# An antibody against a PIN-family toxin

How do you grip a surface where greasy side chains sit right beside charged ones? A binder has to cover leucine, valine and proline without stranding the neighbouring lysines and carboxylates away from water. That was the problem posed by our target, a putative PIN-family toxin component of a toxin-antitoxin system from a bacterial candidate phylum.

The target sequence, possibly a single domain: MRVVFDTNILISAFLWQKRLKLIYQAIRQNQLTPCFTKETWDEFLRALAYPKFKKQILKIGIAPDEITRLITSRYYFIPLTPEISVIKDDPSDNNILSAALVTKSEFIISGDRHLLSLKKFVDIPILSPQQFLKRFKKSKTQK

The starting antibody Fv: VH: QVQLQQSDAELVKPGASVKISCKASGYSFFKHFMHWVKQKPEQGLEWIGYIEPWEPDTKYNEKFKGKATLTADKSSSTAYMQLNSLTSEDSAVYFCKMGWSEYWGQGTTLTVSS VL: DIVMTQSQKFMSTSLGNRVSVTCKASQNVQNLLAWFQQKPGQSPKTLIYSASIRASGVPDRFTGSGSGTDFTLTINNVQSEDLAEYFCQQLLSDPTTFGGGTKLEIK

A model of the two together, with the target as the first chain:
């Protein structure tokens, strides 16, 4: 299952594994394939250097290289990013929409109110992590 | 593998109602938006609306509000479109379409005749 | 609503030729445009999505180009099975809307 994550959700799944432990486990088990373009991947790498994430990285004792190696061993990456301007003056959110489009992702997982207010983008559902996990658990029992 | 099987053609009188079905097979019905599209003979395509069957959630083209009602049954993987107060303007072929996927139903011909 | 215009309702060509079907949007739809093929008595089939990405199983002789308001479907080396009607659809805003169609005929 191909999925685009907003940067903070994906980093949080690795660093604060309580609420998002199932997302981390699903990625590790190849049940979810995190999808990126060059722009969303570069943003992910920059965000790992943010002070708020550096503090937690030191606390749990994981190297940023270990996070990126796990992600790159599982991810689907398209270097091309078409320009999309659906959300006014928000390049980060538009890059997430563009990544979902070019990777043919099945879901967009975000905590961002602007993305969530769209509900969908070209028939790709935009869900909170909690909304997604509810669907994901039920899809596994229906198989 | 994915198939959308629509119900058979309908011949109905003005003022009646009809319910057209679209059964999905070959993958999980809850993952996708089901769209409905109208095609009049020798004319273009018109989007009627969609149903997202999980919530469920619906959205309609304003032109079809009050005319069409979209429902879904997750247990049978079937979407339904009910058309009310039929007139000759409703005579058309109606398609269901799996949203982002490239799958169309075979179409259901509706003929409204006095 | 965004109006999609296909100015040519009919086009004629010969086998092996190149033909271009055009579609114009009344406002910027970015890359959110799809192309469909419909043969007589059949349901539509998706050819191109996101303006230029071929759908699965679509031959390389079909190419899509353009962005914003002006879009082109190009069919290279036209084959007899390409005799069909071609529609564009914008996917940026609801209600999603279709062009009026272009019927391709072979002399």
């Amino acid at each position: 299952m191909r999925v685009v994550f907003d940067t903070n959700i994906l980093i949080s799944a690795f660093l604060w594994q309580k609420r998002l432990k199932l997302i981390y486990q699903a990625i590790r088990q190849n049940q979810l394939t995190p999808c990126f373009t060059k722009e969303t991947w570069d943003e992910f790498l920059r965000a790992l250097a943010y002070p708020k994430f550096k503090k937690q990285i030191l606390k749990i004792g994981i190297a940023p290289d270990e996070i990126t190696r796990l992600i790159t061993s599982r991810y689907y990456f398209i270097p091309l990013t078409p320009e999309i301007s659906v959300i006014k003056d928000d390049p980060s959110d538009n890059n997430i929409l563009s990544a979902a489009l070019v990777t043919k992702s099945e879901f967009i997982i975000s905590g961002d109110r602007h993305l969530l207010s769209l509900k969908k983008f070209v028939d790709i559902p935009i869900l909170s992590p909690q909304q997604f996990l509810k669907r994901f658990k039920k899809s596994k029992t229906q198989k | 593998q994915v198939q959308l099987q629509q119900s058979d053609a309908e011949l109905v009188k003005p003022g009646a109602s009809v319910k057209i079905s679209c059964k999905a097979s070959g993958y999980s019905f809850f993952k996708h938006f089901m769209h409905w599209v109208k095609q009049k003979p020798e004319q273009g395509l018109e989007w009627i609306g969609y149903i997202e069957p999980w919530e469920p959630d619906t959205k309609y083209n304003e032109k079809f509000k009050g005319k069409a009602t979209l429902t879904a049954d997750k247990s049978s993987s079937t979407a339904y479109m009910q058309l009310n107060s039929l007139t000759s303007e409703d005579s058309a072929v109606y398609f269901c379409k799996m949203g982002w996927s490239e799958y169309w139903g075979q179409g259901t011909t509706l003929t409204v005749s006095s | 609503d965004i109006v999609m215009t296909q100015s040519q309702k009919f086009m004629s060509t010969s086998l092996g030729n190149r033909v271009s079907v055009t579609c114009k949007a009344s406002q910027n739809v970015q890359n959110l445009l799809a192309w469909f093929q419909q043969k007589p008595g059949q349901s539509p089939k998706t050819l191109i999505y996101s303006a230029s990405i071929r759908a699965s199983g679509v031959p390389d002789r079909f190419t899509g180009s353009g962005s914003g308001t002006d879009f082109t479907l190009t069919i290279n080396n036209v084959q007899s099975e390409d005799l069909a009607e071609y529609f564009c659809q914008q996917l940026l805003s609801d209600p999603t809307t279709f062009g009026g169609g272009t019927k391709l005929e072979i002399k």

Every structure and binding outcome here was predicted by computer, and none was measured. Numbering runs sequentially along each chain, without an antibody scheme. Each variant was compared with the parent sequence, meaning the best design up to that point.

## Around the target's Pro82 and Asp123

We began with heavy glycine 99 to asparagine and light isoleucine 53 to phenylalanine, a variant predicted to outperform the starting antibody. Heavy Gly99 had only grazed the target's Asp123, whereas asparagine rested against it. Light Ile53 had made no lasting contact, but the phenyl ring reached the target's Pro82 and Val102, plausibly covering a nonpolar patch. Heavy Glu102 also gained a salt bridge to the target's Lys104. Either replacement could have been responsible, and both were carried forward.

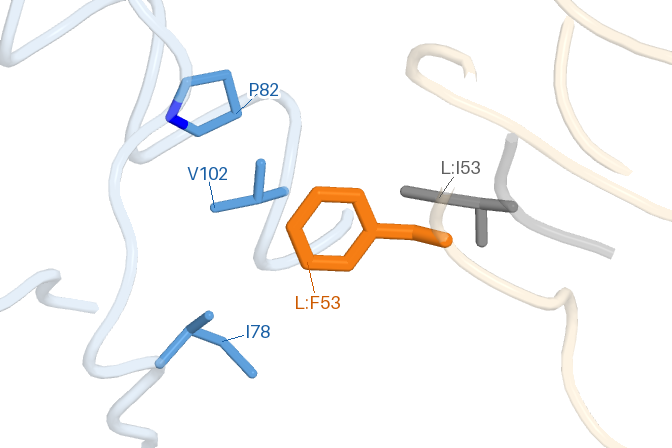
Light isoleucine 53 to phenylalanine, with the old side chain gray, the new one orange, and the target's Ile78, Pro82 and Val102 blue. Only one of the repeated predictions is pictured each time, with dashes for its possible hydrogen bonds; the discussion ignores those that don't recur across predictions.

For heavy phenylalanine 33 to tryptophan with heavy histidine 35 to tyrosine, the prediction was a large loss of affinity. Heavy Phe33 had lain against the target's Lys120, Asp123 and Pro125, and heavy His35 had hydrogen-bonded to Asp123. The larger rings may have crowded this spot, but the variant could not be placed reliably, so that remained a guess.

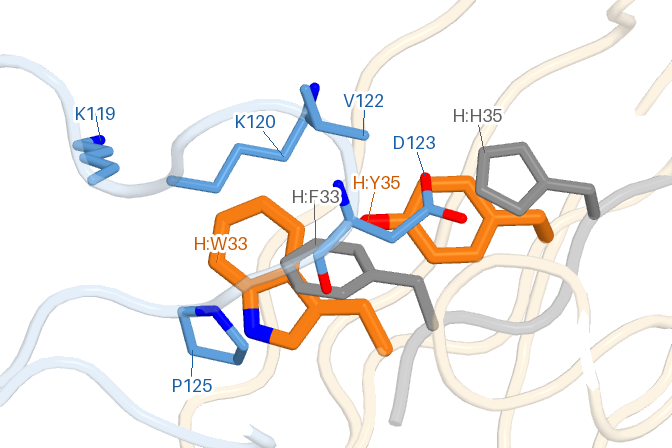
Heavy phenylalanine 33 to tryptophan and histidine 35 to tyrosine, with the target's Lys120, Asp123 and Pro125.

With light asparagine 31 to valine and light alanine 55 to aspartate, the antibody was predicted to associate far more readily than the parent sequence. Valine settled against the target's Pro82, which asparagine had merely brushed. Aspartate formed a salt bridge with the target's Lys104, where alanine had offered no stable contact. Each suited its neighbour chemically, though their contributions could not be separated. Both joined the parent sequence.

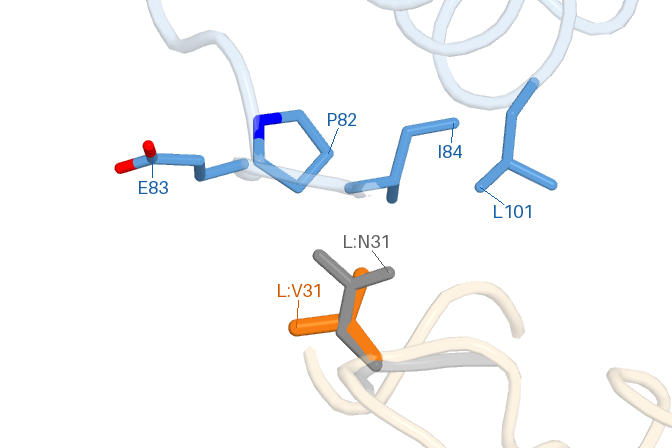
Light asparagine 31 to valine, beside the target's Pro82, Glu83, Ile84 and Leu101.

Heavy phenylalanine 33 to proline with light tyrosine 49 to isoleucine was an affinity-reducing change in the prediction. Proline still met the target's Lys120 and Asp123 but missed Pro125. Isoleucine stayed against Lys104 but gave up tyrosine's packing on Val102 and, lacking a hydroxyl, its hydrogen bond to that residue's backbone. Light Leu32 also left the target's Leu101. New contacts from heavy His32 and Trp100 apparently did not compensate.

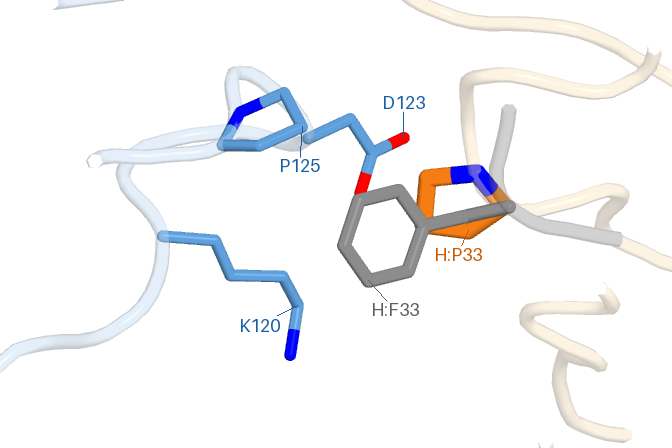
Heavy phenylalanine 33 to proline, near the target's Lys120, Asp123 and Pro125.

## The heavy-chain loops and light CDR3

The variant carrying heavy tryptophan 100 to arginine was predicted to roughly match the parent sequence. Tryptophan had leaned on the target's Asp123. Arginine touched both Val122 and Asp123, hydrogen-bonding to the backbone of the former and, through its own backbone, to the latter. Perhaps these bonds only repaid the cost of taking polar groups out of water. Tryptophan stayed.

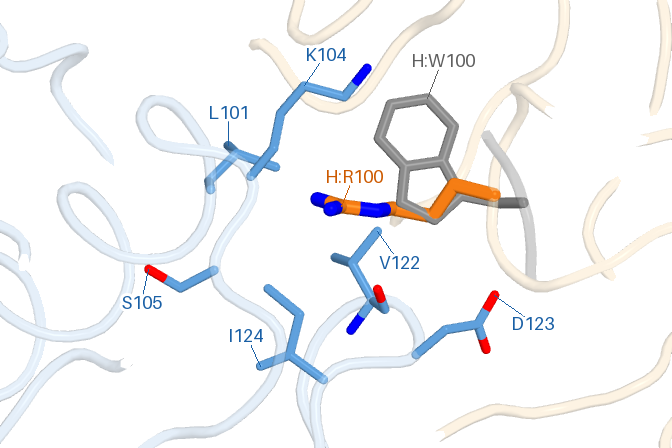
Heavy tryptophan 100 to arginine, with target residues including Lys104, Val122 and Asp123.

For heavy lysine 31 to asparagine alone, the computed outcome was a gain of affinity. In the parent sequence, lysine had only skimmed the target's Met1, Glu106, Phe107 and Ser139. The shorter, neutral amide lay against Phe107 and hydrogen-bonded to Ser139, suggesting a better fit than a long, flexible cation.

The neighbours shifted too. Heavy Phe30 met the target's Lys138, heavy His32 met Glu106, and heavy Trp100 bonded to the Lys104 backbone. Meanwhile, heavy Glu55 lost a salt bridge to the target's Arg135, and light Leu91 eased off Val122. The replacement was kept.

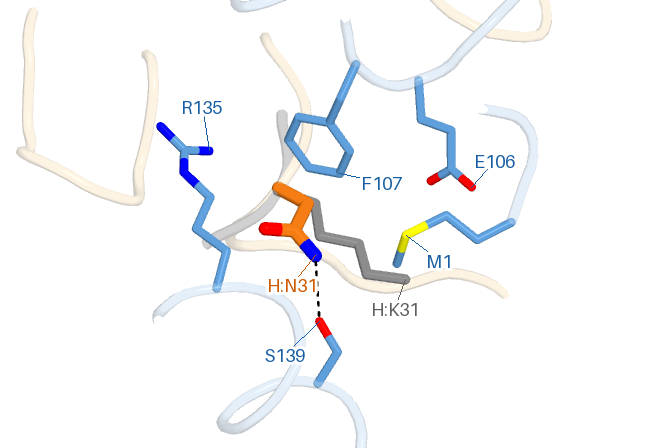
Heavy lysine 31 to asparagine, among the target's Met1, Glu106, Phe107 and Ser139.

With light leucine 91 to phenylalanine and light proline 95 to serine, the antibody was expected to associate about as readily as the parent sequence. Position 91 still scarcely reached the target's Val122, and position 95 remained out of steady contact. Light Asp94 gained a salt bridge to the target's Lys120, possibly offsetting hydrogen bonds lost by heavy Asn99 and Trp100. Neither replacement was retained.

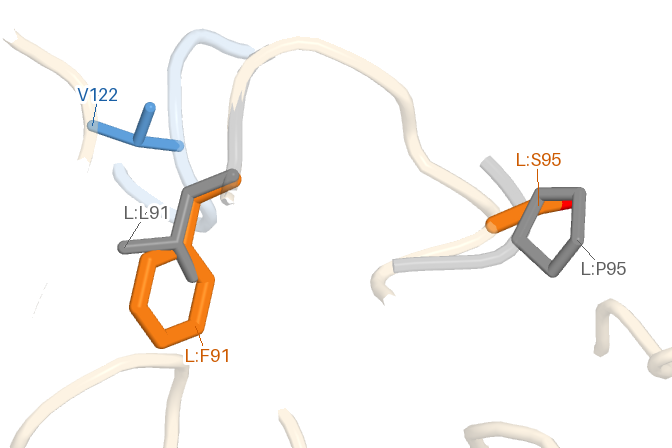
Light leucine 91 to phenylalanine and proline 95 to serine, with the target's Val122.

Heavy phenylalanine 30 to threonine with heavy tryptophan 100 to methionine was approximately affinity-neutral in the prediction. Threonine gave up the ring's packing against the target's Lys138, Ser139 and Gln142. Methionine exchanged tryptophan's contacts with Lys104 and Glu106 for a hydrogen bond from its own backbone to Asp123, while heavy Asn99 lost its bond there. Both rings thus looked dispensable, although the parent sequence kept them.

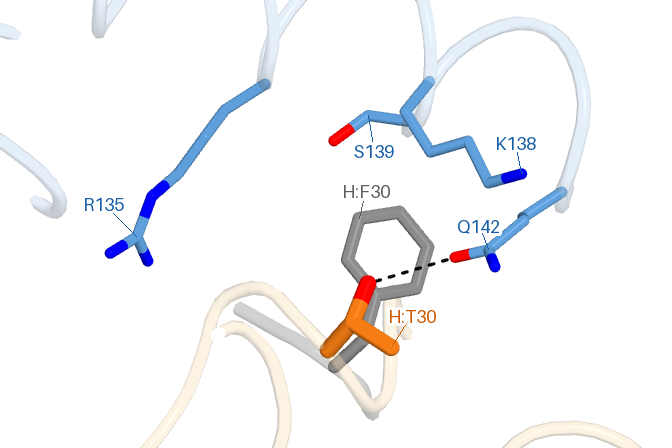
Heavy phenylalanine 30 to threonine, by the target's Arg135, Lys138, Ser139 and Gln142.

## The target's Lys104 and Arg135

The variant with light aspartate 55 to asparagine was predicted to bind about as well as the parent sequence. The salt bridge to the target's Lys104 became a hydrogen bond, and light Gln30 gained contact with the target's Ile84. This lysine seemed content with a neutral polar partner. Aspartate remained.

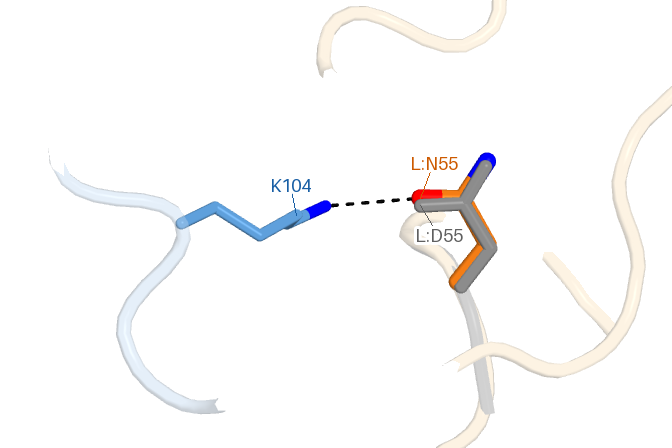
Light aspartate 55 to asparagine, facing the target's Lys104.

For heavy glutamate 52 to leucine with light aspartate 55 to leucine, the modelled outcome was a large loss of affinity. The heavy-chain leucine hardly reached the target's Arg135, and the light-chain leucine simply lay against Lys104, so the salt bridges were gone. Heavy His32 and Trp100 also lost contacts, though light Leu91 returned to Val122. Leucine can neither balance a charge nor accept a hydrogen bond with its side chain, a likely reason for the drop, but we could not tell which position mattered more.

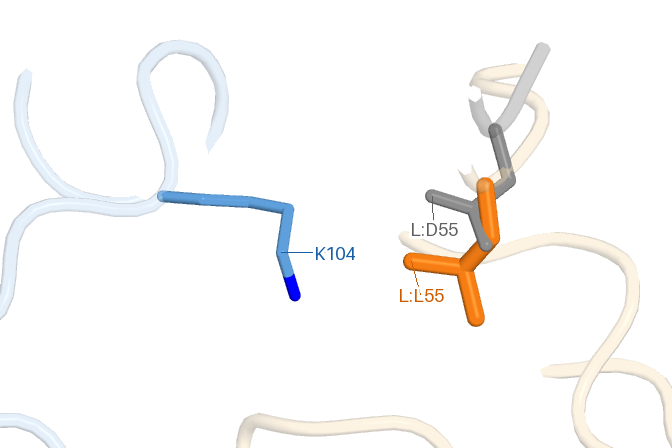
Light aspartate 55 to leucine, next to the target's Lys104.

## Around the target's Lys120, Val122 and Asp123

With heavy tryptophan 100 to methionine on its own, the antibody was predicted to associate about as readily as before. Tryptophan's contacts with the target's Lys104 backbone and Glu106 disappeared, and methionine found no consistent partner, while light Leu91 closed on Val122. Those indole contacts apparently added little, and the parent sequence stood.

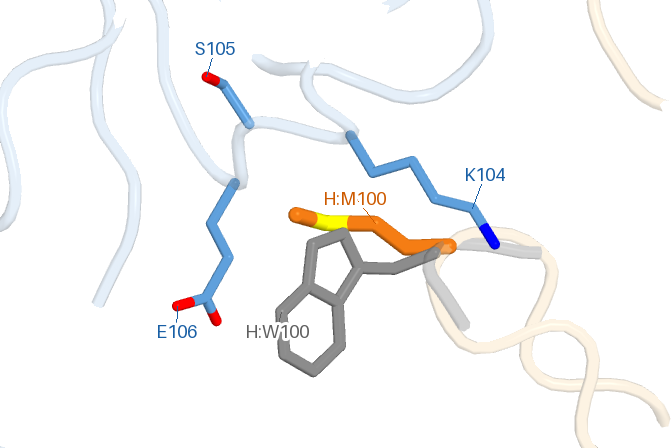
Heavy tryptophan 100 to methionine, near the target's Lys104, Ser105 and Glu106.

Combining heavy tryptophan 100 to methionine with light leucine 91 to phenylalanine was likewise computed to be roughly affinity-neutral. This time methionine traded the target's Lys104 and Glu106 for Val122 and Asp123, bonding to the latter through its own backbone. Phenylalanine pressed on Val122, which leucine had only grazed, but heavy Asn99 lost its hydrogen bond to Asp123. Covering the valine brought no evident net benefit, and the pair was set aside.

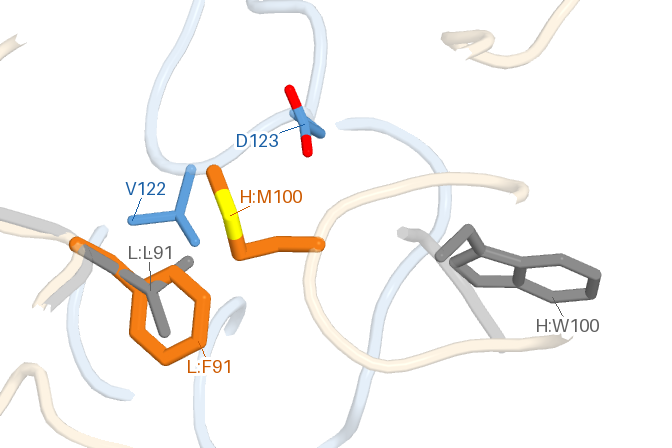
Heavy tryptophan 100 to methionine and light leucine 91 to phenylalanine by the target's Val122 and Asp123, with the old binder overlaid on the new pose.

The variant carrying heavy phenylalanine 30 to threonine and heavy phenylalanine 33 to aspartate was predicted to underperform the parent sequence. Threonine again shed the ring's contacts. Aspartate formed a salt bridge with the target's Lys120, but lost Pro125 and put negative charge beside Asp123. Heavy Tyr50 switched from packing to hydrogen bonding with Lys120, and heavy Trp100 lost its bond to Lys104. Since threonine had been tolerated in another pairing, charge repulsion and lost packing at position 33 were the likelier causes.

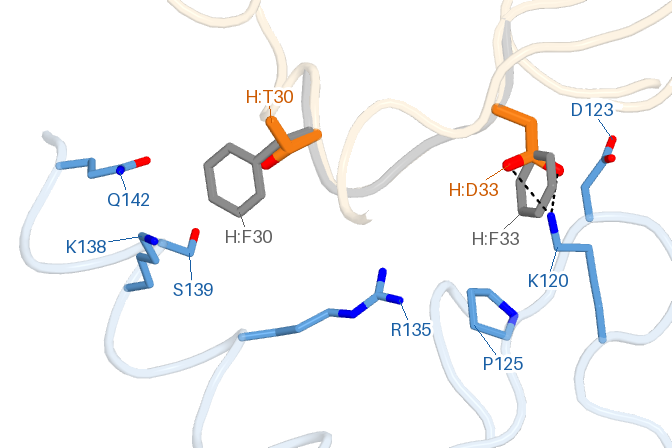
Heavy phenylalanine 33 to aspartate and phenylalanine 30 to threonine, with target residues including Lys120, Asp123, Pro125 and Arg135.

For light serine 93 to threonine, the prediction was essentially no change in affinity. Neither side chain held on to the target, so the extra methyl group presumably had nothing to cover, although light Leu91 regained contact with Val122. Serine stayed.

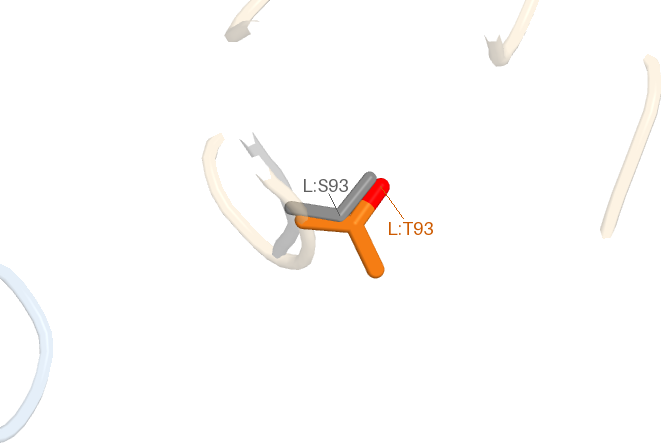
Light serine 93 to threonine, with no target residue close enough to draw.

## The whole interface

The best design combined heavy Asn31 and Asn99 with light Val31, Phe53 and Asp55. Its interface was modelled with confidence, and it was predicted to bind far better than the starting antibody.

Its sequence: VH: QVQLQQSDAELVKPGASVKISCKASGYSFFNHFMHWVKQKPEQGLEWIGYIEPWEPDTKYNEKFKGKATLTADKSSSTAYMQLNSLTSEDSAVYFCKMNWSEYWGQGTTLTVSS VL: DIVMTQSQKFMSTSLGNRVSVTCKASQNVQVLLAWFQQKPGQSPKTLIYSASFRDSGVPDRFTGSGSGTDFTLTINNVQSEDLAEYFCQQLLSDPTTFGGGTKLEIK

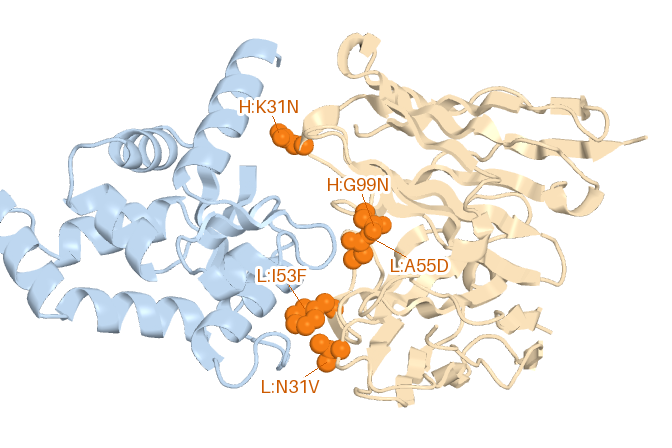
The final complex, with the target pale blue, the binder pale orange, and side chains that differ from the start as orange spheres.

So what did this target want? The predictions favored nonpolar cover for its Pro82, Leu101 and Val102, supplied by light Leu32, Tyr49 and Phe53, possibly helped by light Val31. They favored polar partners for its charges: aspartate or asparagine at light 55 for Lys104, heavy Glu52 for Arg135, and heavy His35 and Asn99 for Asp123. Heavy 31 preferred a compact amide beside the target's Phe107 and Ser139, the one gain traced to a single replacement. Heavy Phe33 spanned Lys120, Asp123 and Pro125, and every variant that altered it fared worse, though always with a second change.

Heavy 30 and 100 and light 91, 93 and 95 tolerated the replacements tried. What the predictions disfavored was enlarging heavy 33 and 35 together, removing the rings at heavy 33 and light 49 together, placing a carboxylate beside the target's Asp123, and facing both its Lys104 and Arg135 with hydrocarbon side chains.